Side-chain swaps in a nanobody modeled against an M67 family peptidase

The starting design is a 113-residue nanobody that lays its three CDR loops across a helix and the neighboring loops of its target, an M67 family peptidase from Candidatus Marinimicrobia. All structures and binding effects here are computed estimates, untested by experiment.

Target sequence: MLTLNNDTSKSMQEHALATFPEECCGFLFGSFEDDKVSVEDVNIVENNHPDQKARRFLISPEDYMKAEKYADENGLTLVGVYHSHPNHPAMPSETDRLAAMPGFTYIIHSIMDGEPADVTAWELEEDRSKFRAVEIVNNEE

Starting nanobody: QVQLQESGGGLVQAGGSLRLSCAASGNEADFVIMGWYRQAPGKEREFVAAIRLFGITFYADSVKGRFTISRDNAKNTVYLQMNSLKPEDTAVYYCASNIEEYWGQGTQVTVSS

In silico complex, binder last:
């Protein structure tokens, strides 16, 4: 289960809309609570994919390192990544699977014709063979 | 430019222990996440354990409770403590960094019954 609040949900949606028709990406910060992931903060990452931003994103090793340090400095945990699928369903691709980090939760925002559509969450199976769906719960606090 | 050097493999009897080391050299960003994978003869390489920059760890179900991954950022070294070893743990163990981007040469672990 993954818990979002209104501020983080809005921030991701606004980012995905602002970058349409290109993929956006960013980091999820929060905590692990038993078998749950709680998202408390998000940071935008510029999509630096060299030539296919409409269907791909790239997060550099330096971006990951900065995110880890940010989380540590703020008493949070880097818990995952979000990205958008402009004009595609909120389903992870083979490229998403190959890039997935262990223990990360992946949020996908589908934007269809410039309008928000489905939002999903995923975790990579331990053998990296596929993603499993994770329930999203939006806390209004 | 990135180099990963495994050591500590060998032959051990079932129930025994080994500690693997992976010495890493390169830029700090090349080692944000470090891990161990293994490959038994005739099988695909499989995930064993991973550790993030500030110590969050992940384990395959088959090794939970028996194996412990750790890292020393000052020495740029990652360790795998393997306890209660079983014959099915026999494999070549590979150190990897940044989601299978860089690999070491591997070290053989053989667990006799």
């Amino acid at each position: 289960m993954l818990t979002l609040n209104n501020d983080t949900s809005k921030s991701m949606q606004e980012h995905a809309l602002a970058t349409f028709p290109e993929e956006c990406c960013g980091f999820l910060f929060g905590s692990f609570e038993d078998d749950k992931v709680s998202v408390e903060d998000v940071n935008i990452v510029e999509n630096n994919h060299p030539d296919q931003k409409a269907r791909r994103f790239l997060i550099s090793p330096e971006d990951y390192m900065k995110a880890e340090k940010y989380a540590d400095e703020n008493g949070l945990t880097l818990v995952g990544v979000y990205h958008s699928h402009p004009n595609h369903p909120a389903m992870p691709s083979e490229t998403d699977r190959l890039a997935a980090m262990p223990g990360f939760t992946y949020i996908i925002h589908s934007i269809m014709d410039g309008e928000p559509a489905d939002v999903t969450a995923w975790e990579l199976e331990e053998d990296r063979s596929k993603f499993r769906a994770v329930e999203i719960v939006n806390n209004e606090e | 430019q990135v180099q990963l050097q495994e050591s500590g493999g060998g032959l051990v009897q079932a129930g025994g222990s080994l500690r693997l080391s992976c010495a890493a050299s390169g830029n700090e960003a090349d080692f944000v996440i470090m891990g161990w994978y293994r490959q038994a003869p005739g099988k695909e390489r499989e995930f064993v354990a991973a550790i993030r920059l500030f110590g969050i760890t992940f384990y395959a179900d088959s090794v939970k409770g028996r194996f412990t991954i750790s890292r020393d950022n000052a020495k740029n070294t990652v360790y795998l403590q393997m306890n209660s070893l079983k014959p099915e743990d026999t494999a070549v163990y590979y150190c990897a960094s940044n989601i299978e981007e860089y690999w070491g040469q591997g070290t053989q672990v053989t667990v006799s019954s």

Numbering runs sequentially along each chain, without an antibody scheme. Nanobody residues E28, A29, V32, L53 and F54 line the target helix from P61 to D72. Nanobody R52 forms a salt bridge with target E68, hydrogen-bonds to the backbone of target L78 and leans on target F104. The nanobody's I33, F58 and I99 cover the target loop from A99 to G103, while its E28 and E100 pair with target K69 and R128, respectively. Each candidate is made from, and compared with, the best design so far, called the parent sequence.

The first candidate combines F54→N and I99→M, and modeling suggests that it loosens binding greatly. In the parent, F54 rests on target E68, K69 and D72, and I99 on target A99, A100 and M101. The candidate has no reliable pose, so its contacts cannot show which swap is responsible.

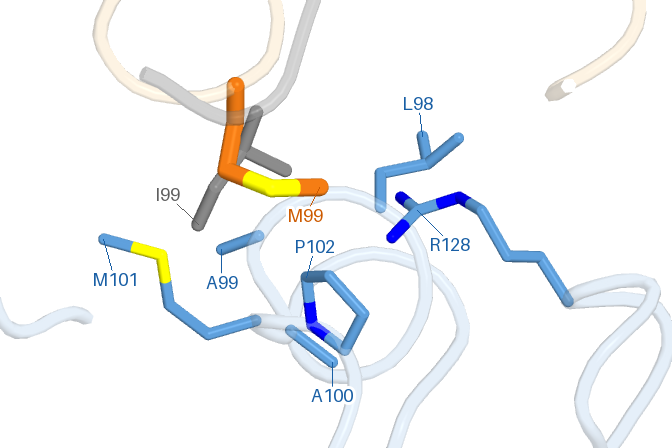
I99→M beside target A99, A100 and M101, with the old side chain gray, the new one orange and target residues blue. Throughout, dashed lines are the polar contacts of just the one model drawn; some don't hold up in repeat predictions, and the text doesn't count them.

Once A29→F and F54→L are introduced, the predicted interaction weakens. F29 keeps target E62 and M65 but loses P61, while L54 retains only target D72. Thinner coverage of the helix at either site may explain the loss.

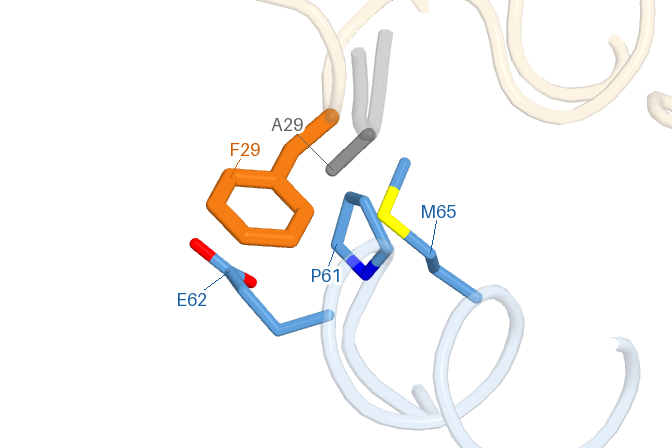
A29→F with target P61, E62 and M65.

The R52→L candidate is expected to lose affinity. Leucine touches target E68 but can supply neither the salt bridge nor the hydrogen bond to target L78. The pose shifts, and nanobody E28 parts from target K69, suggesting that arginine helps position the whole binder.

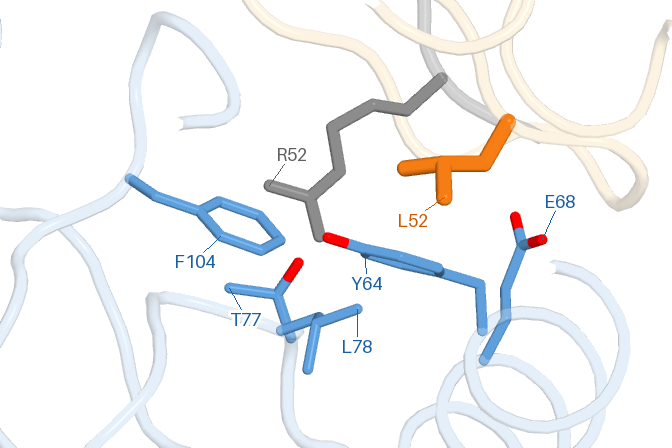
R52→L among target E68, L78 and F104.

For the candidate with A50→H and R52→E, predicted binding is sharply diminished. No dependable pose emerges. Glutamate would put a negative charge near target E68, and histidine adds bulk where alanine only grazes target P102, so either could be harmful.

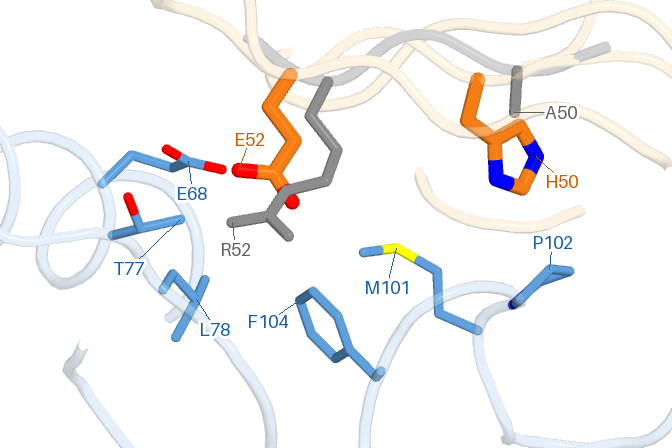
A50→H and R52→E near target E68, L78 and P102.

Pairing R52→K with E100→D greatly weakens predicted binding. Both swaps conserve charge, yet the complex cannot be modeled with confidence. The shorter side chains may fail to reach the parent's salt-bridge partners, target E68 and R128, and lysine lacks arginine's broad, flat hydrogen-bonding group.

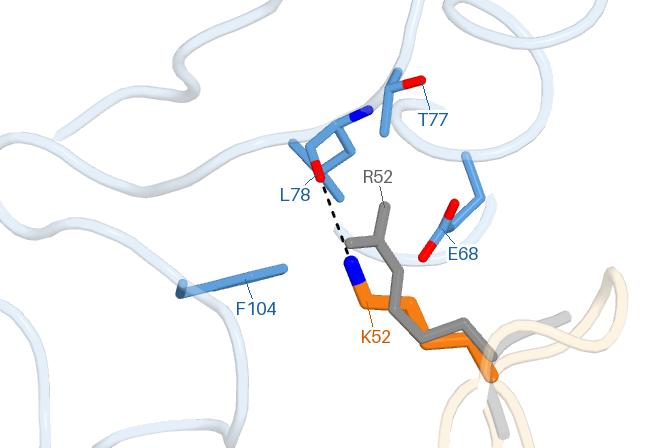
R52→K with target E68, L78 and F104.

Under N98→L and E100→P, predicted binding is better. N98 only brushes target P61, whereas L98 lies against target M101 and P102. P100 gives up the salt bridge to target R128 and, along with nanobody I99, meets target P61. The new nonpolar packing plausibly outweighs the lost charge pair. Both swaps enter the parent sequence.

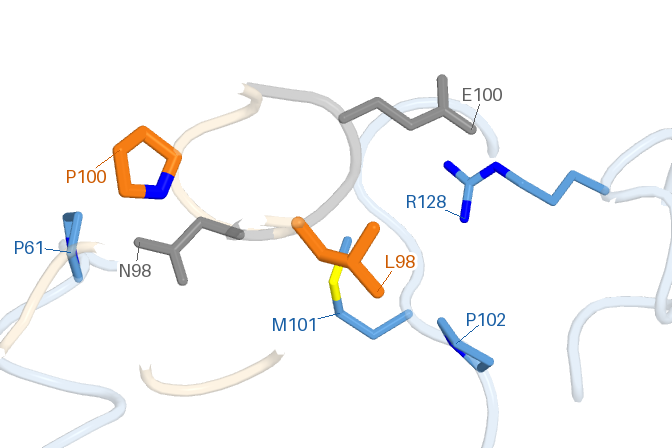
N98→L and E100→P with target P61, M101, P102 and R128.

The modeled complex suggests that V32→W with F54→Y loosens binding. Y54 keeps phenylalanine's partners, while W32 extends beyond target Y64 and M65 to E68 and F104. Elsewhere, nanobody E28 loses its salt bridge and I99 leaves target P61. The large indole may unsettle its neighbors, although tyrosine could also contribute.

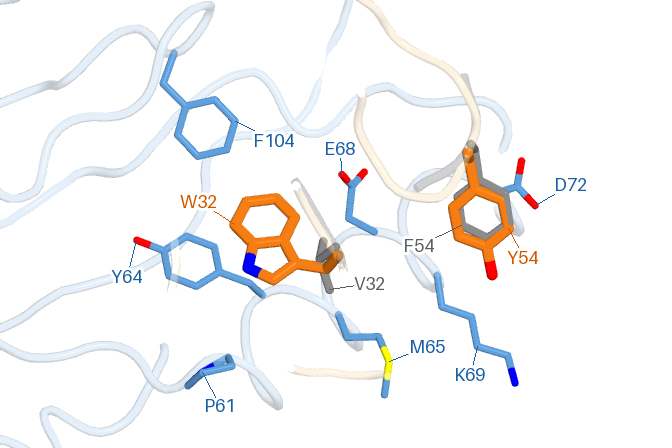
V32→W and F54→Y against target Y64, M65, E68 and D72.

Once F58→N is introduced, the computed interaction strengthens. Phenylalanine touches target G103, whereas asparagine sits against target P102. A smaller, polar group may suit this loop edge, but the contacts offer no clear explanation, especially as nanobody E28 loses its salt bridge to target K69. N58 is carried forward.

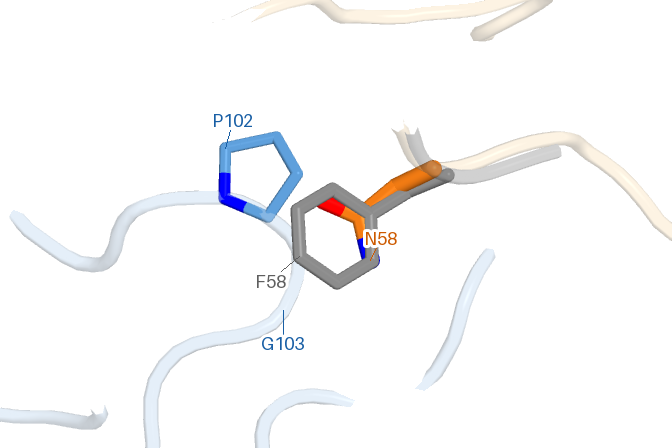
F58→N beside target P102 and G103.

The F54→R candidate is predicted to lose much of its affinity. Arginine gains a salt bridge to target D72 and a hydrogen bond to the backbone of target L76, but abandons target E68 and K69. Charged residues have hydrocarbon stems, and a ring lying across them may be worth more than polar bonds that compete with water.

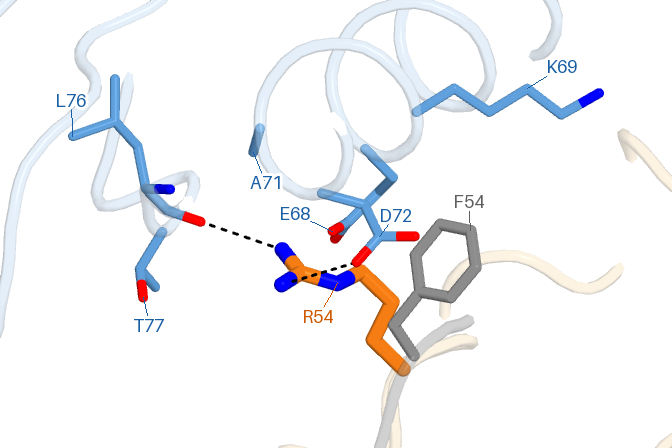
F54→R with target E68, K69, D72 and L76.

In the I33→T candidate, predicted binding is roughly preserved. Isoleucine touches target M101, while threonine finds no lasting partner, so that contact appears dispensable here. With no clear gain, the parent keeps I33.

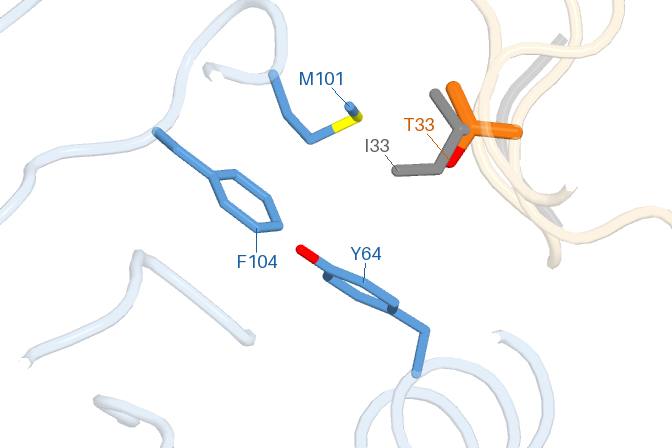
I33→T near target Y64, M101 and F104.

Together, R52→M and F54→E severely weaken predicted binding. The candidate has no trustworthy pose, but chemistry suggests two causes. Methionine cannot reproduce arginine's polar bonds, and glutamate would face the acidic target residues E68 and D72.

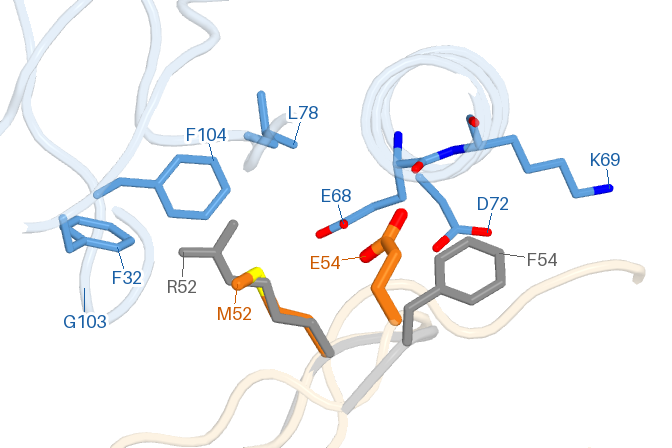
R52→M and F54→E overlaid on the parent's pose, with target E68, D72, L78 and F104.

Under F31→L and P100→M, modeled binding is better. Neither residue at nanobody position 31 holds a steady contact, and M100 meets target P61 as proline does. Nanobody I33 gains target Y64 and nanobody D61 settles against target E126, while I99 leaves target M101. These small adjustments do not reveal which swap helps, and both join the parent sequence.

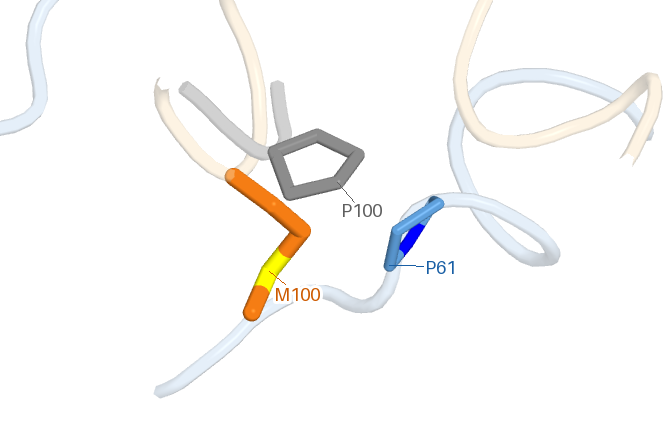
P100→M next to target P61.

The modeled complex suggests that V32→L loosens binding. Leucine keeps target Y64 and M65 and adds E68, but nanobody R52 stops packing against that glutamate, and nanobody I33 loses target Y64. As with tryptophan, extra bulk here seems to gain contact at its neighbors' expense.

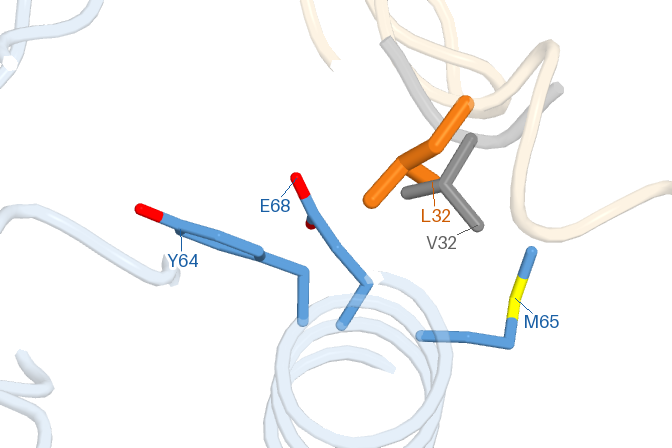
V32→L with target Y64, M65 and E68.

Once L98→N restores the starting residue, the predicted interaction weakens greatly. Leucine's contact with target P102 gives way to a glancing touch on target P61, and nanobody V32 and I33 both lose target Y64. This swap isolates position 98 and suggests that a hydrophobic side chain there supports the surrounding interface.

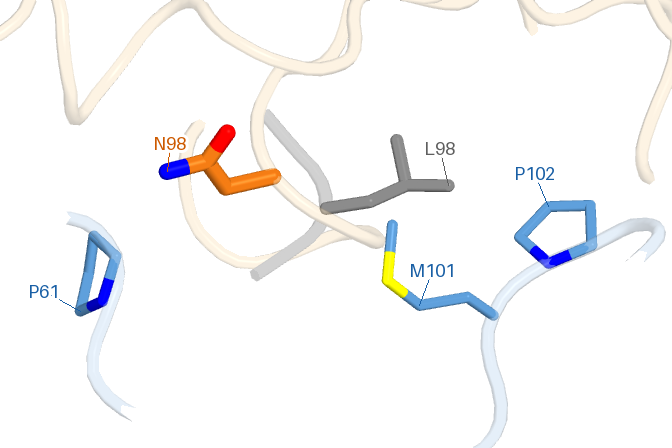
L98→N among target P61, M101 and P102.

The V32→T candidate is expected to keep about the parent's affinity. Threonine holds target Y64, though it loses M65. Its branched shape closely resembles valine's, so size may matter more than polarity at this position. The parent retains V32.

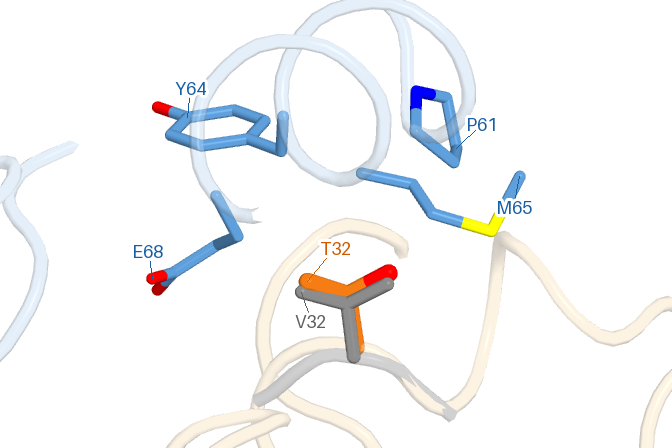
V32→T with target P61, Y64, M65 and E68.

With I33→F and R52→V, predicted binding is heavily diminished. No convincing pose is found. Valine cannot make arginine's bonds to target E68 and L78, which fits the earlier losses at position 52, although a ring at position 33 might also crowd target Y64 and M101.

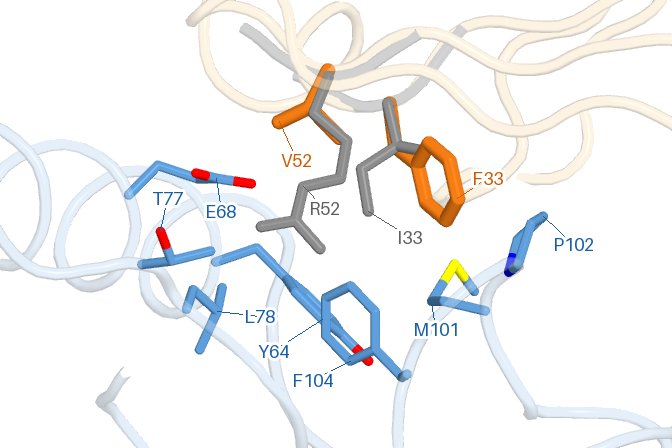
I33→F and R52→V overlaid on the parent's pose, with target Y64, E68, L78 and M101.

Combining L53→V with I99→E weakens predicted binding. V53 sits against target M65 and E68, which leucine only skims, and E99 keeps isoleucine's partners, target P61 and Y64. The contacts alone do not explain the loss, but placing a charge against those rings may carry a desolvation cost.

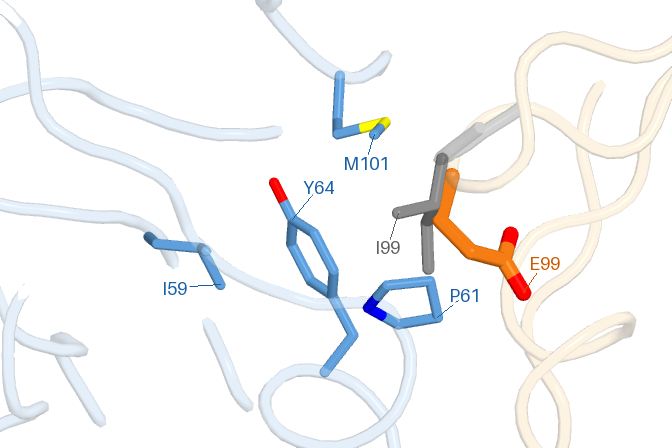
I99→E near target I59, P61, Y64 and M101.

The best design overall carries F31→L, F58→N, N98→L and E100→M, the last by way of proline. It is predicted to bind far better than the starting nanobody, and its interface is modeled with confidence.

Final nanobody: QVQLQESGGGLVQAGGSLRLSCAASGNEADLVIMGWYRQAPGKEREFVAAIRLFGITNYADSVKGRFTISRDNAKNTVYLQMNSLKPEDTAVYYCASLIMEYWGQGTQVTVSS

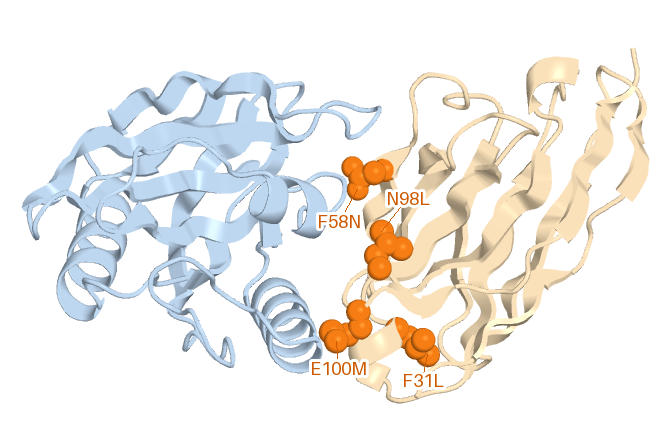
The final complex, with the target pale blue, the nanobody pale orange and side chains that differ from the start as orange spheres.

Against this target, the predictions favor a binder built around three positions. Arginine at 52 bonds to target E68 and the L78 backbone, phenylalanine at 54 lies across target E68, K69 and D72, and hydrophobic leucine at 98 rests on target P102. Around these, they favor a small branched residue at 32 and asparagine over phenylalanine at 58. Nonpolar residues at 99 and 100, facing target P61, also appear suitable, though that evidence comes only from paired swaps. The predictions argue against replacing R52 or F54, enlarging position 32 or returning position 98 to asparagine, even when the swap offers a new contact or salt bridge.